User: The target is a DUF2922 domain-containing protein from Clostridia.

Target sequence: MKVLEMIFTNQQGKNVTIRVREPKEGLTKAEVDAVMNLIVTKNIFTSNGGDLVAVKGSRIVDRIVTEF

Starting antibody Fv, numbered sequentially along each chain: VH: QVQLVQSGAEVKKPGASVKVSCKASGYNFLLYYIHWVRQAPGQGLEWMGTINILFGTTNYAQKFQGRVSMTRDTSTSTVYMELSSLRYEDTAVYYCARDLNQALTTSPDDPYSVLGYWGQGTLVTVSS VL: QSVLTQPASVSGSPGQSITISCTGTSSDVGRYYSVSWYQQHPGKAPKLMIYEDSKRPSGVSSRFSGSKSGNTASLTISGLQAEDEADYYCFSEVSDLIAVFGGGTKLTVL

All structures and binding outcomes here are predictions from modeled interfaces, not measurements.

The first candidate changes heavy-chain L to F at position 31 (CDR-H1) and F to S at position 55 (CDR-H2). What happens?

Model: Heavy-chain L31 touches target I44, while F55 lies against target L4, M6, V20 and V35. The predicted effect is strongly negative, and no reliable binding pose emerges. Serine probably cannot cover that hydrophobic patch, though either mutation could be responsible.

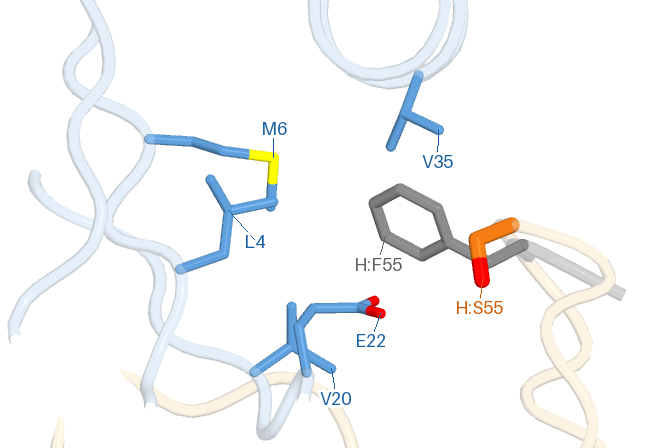
Heavy-chain F to S at position 55, with the old side chain gray, the new one orange, and target L4, M6, V20 and V35 blue. Each close-up shows one of several predicted models, with close polar atoms joined by dashes; the description keeps to bonds found in a majority of the models.

User: What about heavy-chain L to Q at position 54?

Model: This CDR-H2 leucine contacts target V35, I39 and I44. Replacing it has a strongly negative predicted effect. The antibody cannot be placed confidently, likely because a polar amide suits those nonpolar neighbors poorly.

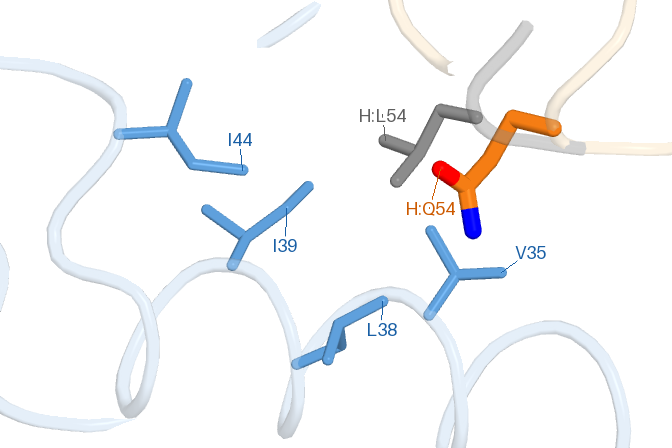
Heavy-chain L to Q at position 54, with target V35, L38, I39 and I44.

User: And heavy-chain F to L at position 55, with light-chain D to N at position 96?

Model: Heavy-chain F55 covers the hydrophobic patch; light-chain D96, in CDR-L3, touches target M1 and the similarly charged E22. The predicted effect is negative. The asparagine hydrogen-bonds to target R21 and E22, but the smaller leucine misses target L4 and M6, which may outweigh that gain.

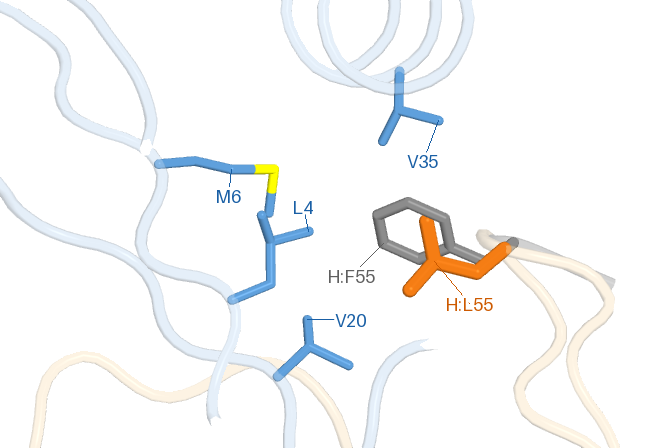
Heavy-chain F to L at position 55, with target L4, M6, V20 and V35.

User: How about heavy-chain L to N at position 104, with light-chain E to D at position 93?

Model: The CDR-H3 leucine meets target I18, V20, I39 and F45, and the CDR-L3 glutamate forms a salt bridge with target R21. The prediction is strongly negative, with no dependable pose. Burying an amide, shortening the acid's reach, or both could explain it.

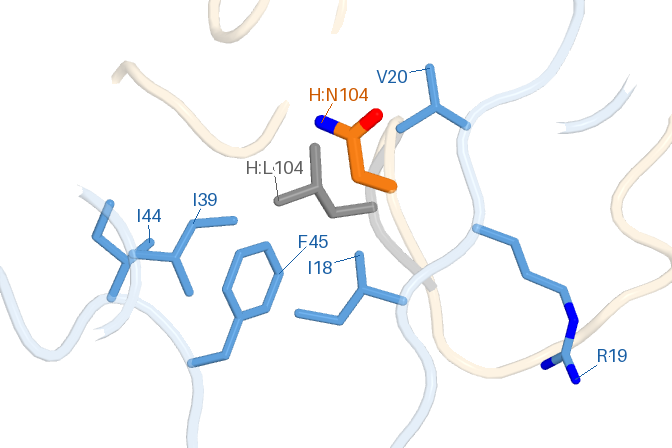
Heavy-chain L to N at position 104, with target I18, V20, I39 and F45.

User: What of heavy-chain L to N at position 31, with light-chain L to I at position 97?

Model: Heavy-chain L31 rests on target I44, and light-chain L97 on target R21 and E22. This pair has a negative predicted effect. Isoleucine keeps both contacts while asparagine only grazes target I44, so lost hydrophobic contact is a plausible cause.

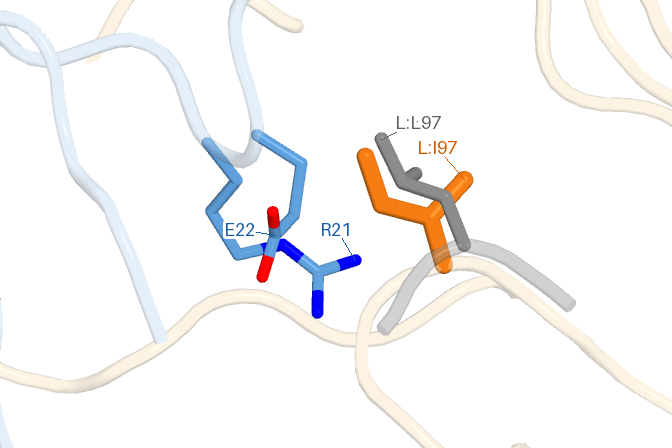
Light-chain L to I at position 97, with target R21 and E22.

User: And heavy-chain L to I at position 104, with light-chain D to N at position 96?

Model: The leucine contacts target I18, V20, I39 and F45; the aspartate sits against target M1 and E22. The predicted effect is positive, making this candidate the template for further mutations. Isoleucine retains target V20 and F45, and asparagine hydrogen-bonds to target R21. Removing charge repulsion while keeping a hydrophobic side chain in CDR-H3 may help, but neither mutation is isolated.

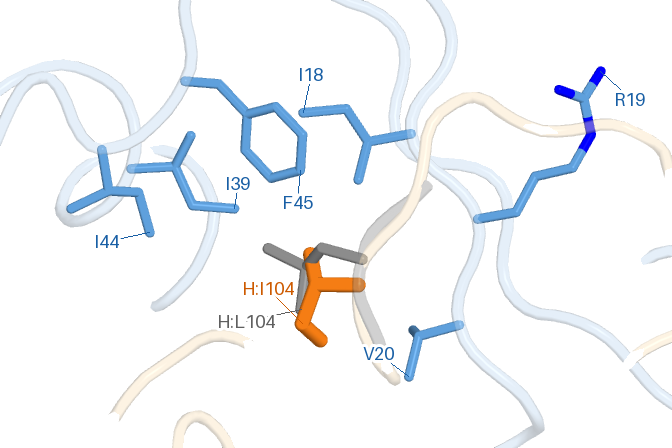
Heavy-chain L to I at position 104, with target I18, V20, I39 and F45.

User: What about heavy-chain Y to W at position 33 and F to Y at position 55?

Model: Heavy-chain Y33, in CDR-H1, skims target V20 and R21, and F55 covers its patch, now including target P23. The result is a strongly negative prediction. Tryptophan finds no stable contact, and the new tyrosine shifts toward target L27 and V32, leaving M6, V20 and P23. Its hydroxyl may fit the patch poorly, or the tryptophan may be too bulky.

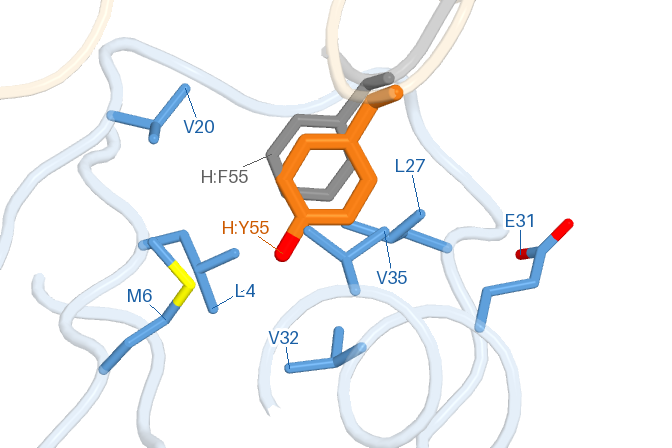
Heavy-chain F to Y at position 55, with target L4, M6, V20, L27, V32 and V35.

User: And heavy-chain L to A at position 31, with light-chain N to E at position 96?

Model: In the template, the leucine touches target F45 and the asparagine bonds to target R21. The predicted effect is strongly negative. Alanine holds no contact, while glutamate gains a salt bridge to target R21 but lies near E22. Lost packing and renewed repulsion may both contribute.

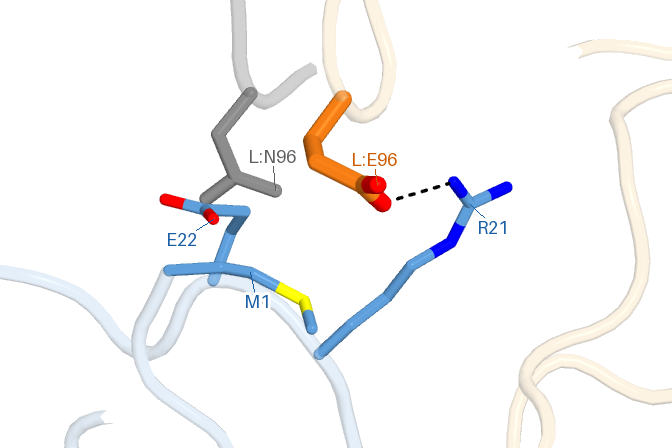
Light-chain N to E at position 96, with target M1, R21 and E22.

User: What does heavy-chain N to L at position 52 do?

Model: This CDR-H2 asparagine only brushes target V20. The predicted effect is positive, and the mutation joins the template. Leucine settles against target V20 and P23. That nonpolar fit apparently outweighs losses elsewhere, including the salt bridge from heavy-chain D110 to target R63.

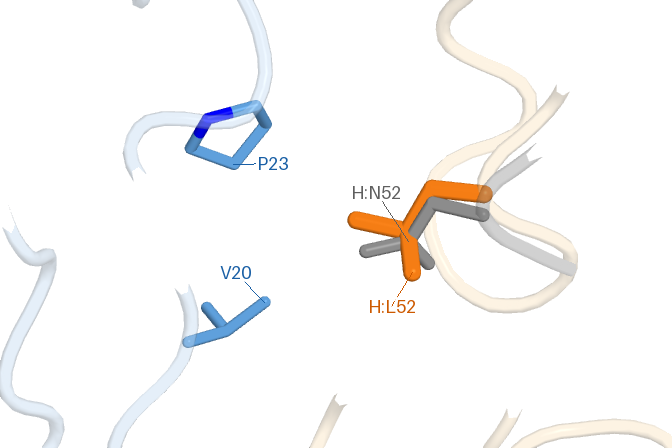
Heavy-chain N to L at position 52, with target V20 and P23.

User: How about heavy-chain S to Y at position 107 and S to E at position 113?

Model: These CDR-H3 serines lightly touch target R19 and R21, respectively. The prediction comes out negative. Neither replacement engages the target steadily, and heavy-chain Y112 loses target M1, suggesting that the larger side chains disturb the loop.

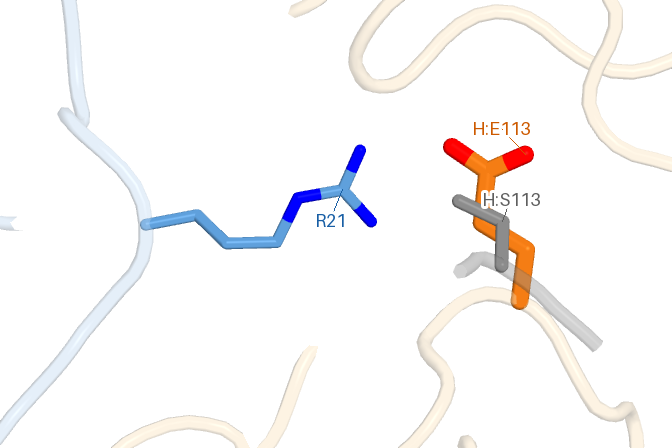
Heavy-chain S to E at position 113, with target R21.

User: And heavy-chain T to D at position 106?

Model: This CDR-H3 threonine grazes target V16, T17 and I18. The predicted effect is neutral, so the template stays. The aspartate makes a backbone hydrogen bond to target R19 and touches F45; why that brings no gain is unclear.

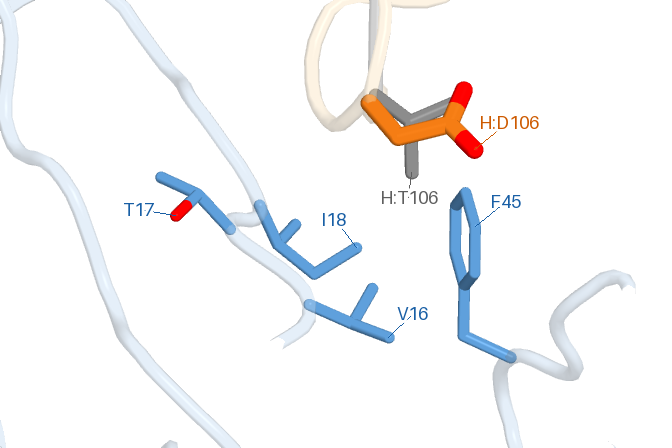
Heavy-chain T to D at position 106, with target V16, T17, I18 and F45.

User: What about heavy-chain D to A at position 109 and P to Y at position 111?

Model: Within CDR-H3, the aspartate has no lasting contact and the proline just reaches target R21. Together the mutations have a positive predicted effect, and both enter the template. Alanine lies against target R19 and V20, while tyrosine makes a backbone hydrogen bond to target R21. Shedding a charge and a rigid proline may let the loop fit the target strand more closely.

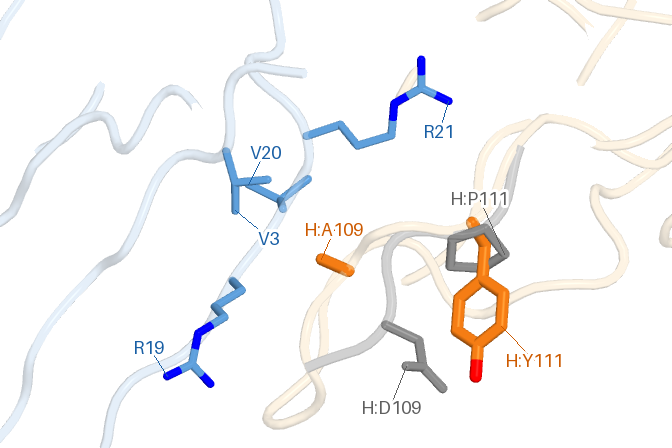
Heavy-chain D to A at position 109 and P to Y at position 111, the old binder overlaid on the new pose, with target V3, R19, V20 and R21.

User: And heavy-chain S to D at position 107?

Model: The serine makes only glancing contact with target R19. The prediction is essentially unchanged, and the mutation is not kept. Aspartate stays equally peripheral, probably too far out for a salt bridge.

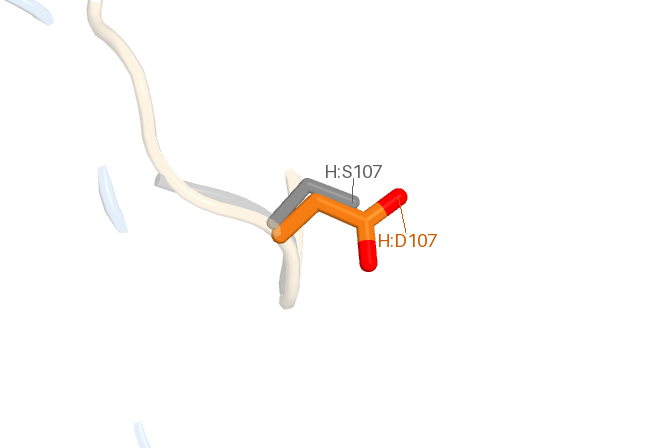
Heavy-chain S to D at position 107, with no target residue close enough to draw.

User: How about heavy-chain L to Y at position 30 and T to D at position 106?

Model: The CDR-H1 leucine contacts target I44, and the threonine now has a backbone hydrogen bond to target R19. The predicted effect is positive, so both mutations carry forward. Those contacts persist, the aspartate touches target F45 as heavy-chain I104 leaves it, and heavy-chain N28 bonds to the backbone of target I44. The aspartate's earlier neutral result hints that tyrosine matters, but that was on a different template.

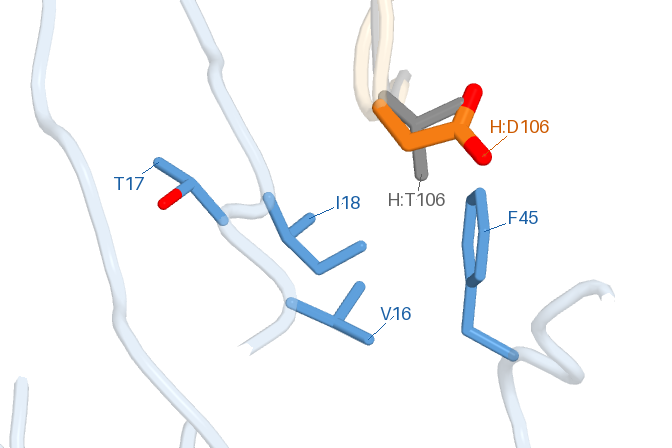
Heavy-chain T to D at position 106, with target V16, T17, I18 and F45.

User: What does heavy-chain A to D at position 103 do?

Model: This CDR-H3 alanine skims target R19 and V20. The predicted effect is neutral, leaving the template as it is. Aspartate also just skims them, so its charge seems to find no partner.

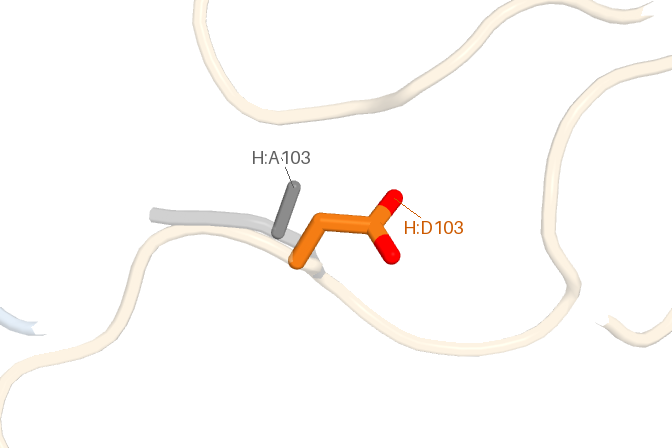
Heavy-chain A to D at position 103, with no target residue close enough to draw.

User: And heavy-chain I to L at position 104, with light-chain S to R at position 95?

Model: The isoleucine rests on target V20, and the CDR-L3 serine has no consistent contact. Here the prediction is negative. Leucine adds target I18 and arginine stays unengaged, while light-chain N96 switches its hydrogen bond from target R21 to E22. Heavy-chain F55 and T57 also lose target P23, so either mutation may shift the overall fit.

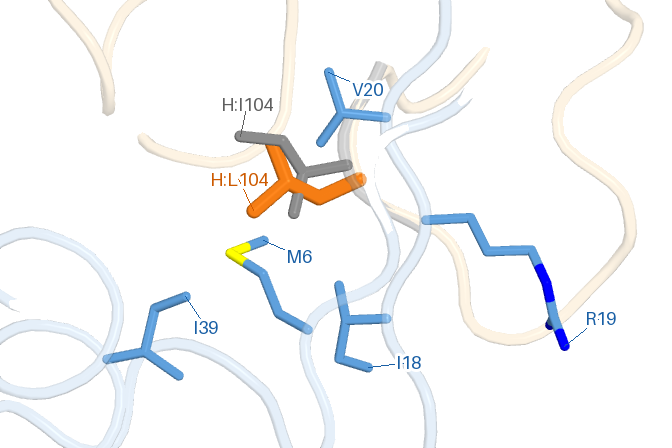
Heavy-chain I to L at position 104, with target M6, I18, V20 and I39.

User: What about heavy-chain F to L at position 55 alone?

Model: The ring now spans target L4, M6, V20, P23, L27 and V35. The predicted effect is strongly negative. Leucine keeps only target V35, suggesting that this patch needs the breadth of phenylalanine as well as its hydrophobicity.

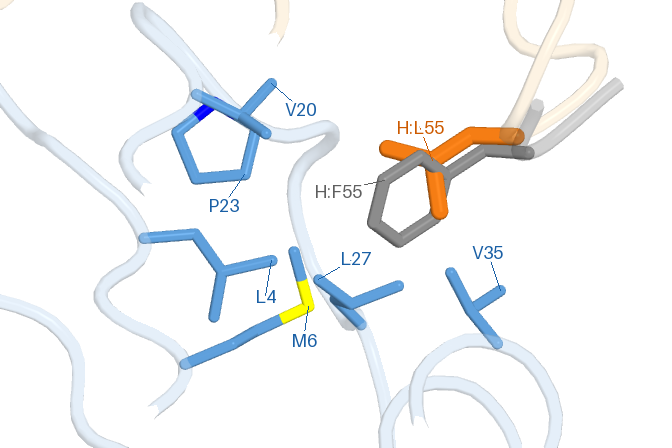
Heavy-chain F to L at position 55, with target L4, M6, V20, P23, L27 and V35.

User: And heavy-chain S to P at position 113, with light-chain E to R at position 93?

Model: The serine brushes target R21, with which the glutamate forms a salt bridge. This candidate's predicted effect is strongly negative. Arginine pairs with target E22 instead, proline has no stable contact, and light-chain N96 loses its bond to target R21. Charge reversal probably disrupts that site, though proline could also distort CDR-H3.

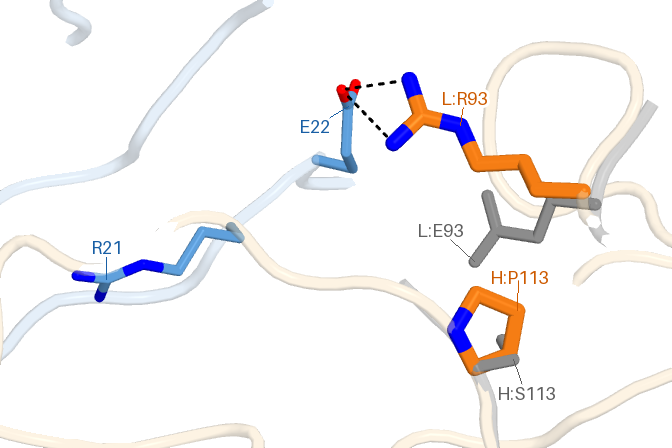
Light-chain E to R at position 93 and heavy-chain S to P at position 113, with target R21 and E22.

User: Which candidate is best overall?

Model: It is the template carrying heavy-chain Y30, L52, I104, D106, A109 and Y111, plus light-chain N96. Its predicted binding is far better than the starting antibody's, and its interface is modeled with confidence.

Final sequence: VH: QVQLVQSGAEVKKPGASVKVSCKASGYNFYLYYIHWVRQAPGQGLEWMGTILILFGTTNYAQKFQGRVSMTRDTSTSTVYMELSSLRYEDTAVYYCARDLNQAITDSPADYYSVLGYWGQGTLVTVSS VL: QSVLTQPASVSGSPGQSITISCTGTSSDVGRYYSVSWYQQHPGKAPKLMIYEDSKRPSGVSSRFSGSKSGNTASLTISGLQAEDEADYYCFSEVSNLIAVFGGGTKLTVL

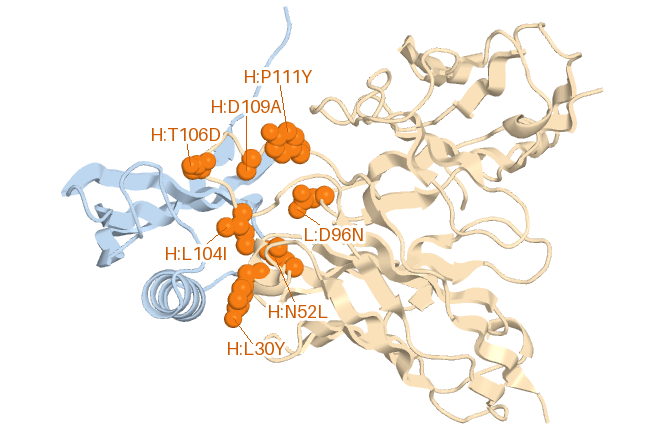
The whole final complex, with the target pale blue, the binder pale orange, and side chains that differ from the start as orange spheres.

User: What does this target want from a binder?

Model: The predictions favor a hydrophobic CDR-H2: heavy-chain F55 on the patch around target L4, M6 and V20, heavy-chain L54 against the target helix at V35 and I39, and heavy-chain L52 on target P23. Sizable side chains, heavy-chain Y30 and L31, cover target I44 and F45.

Along the target strand from R19 to R21, they favor nonpolar heavy-chain I104 and A109, with backbone hydrogen bonds from heavy-chain T105, D106 and Y111. Target R21 is best served by acidic light-chain E93 and neutral light-chain N96.

They argue against shrinking heavy-chain F55 or making heavy-chain L54 polar. Less directly, paired mutations warn against polar residues at heavy-chain positions 31, 55 and 104, an acid beside target E22, and shortening light-chain E93 or reversing its charge. Acids at the peripheral heavy-chain positions 103 and 107 bring no predicted gain.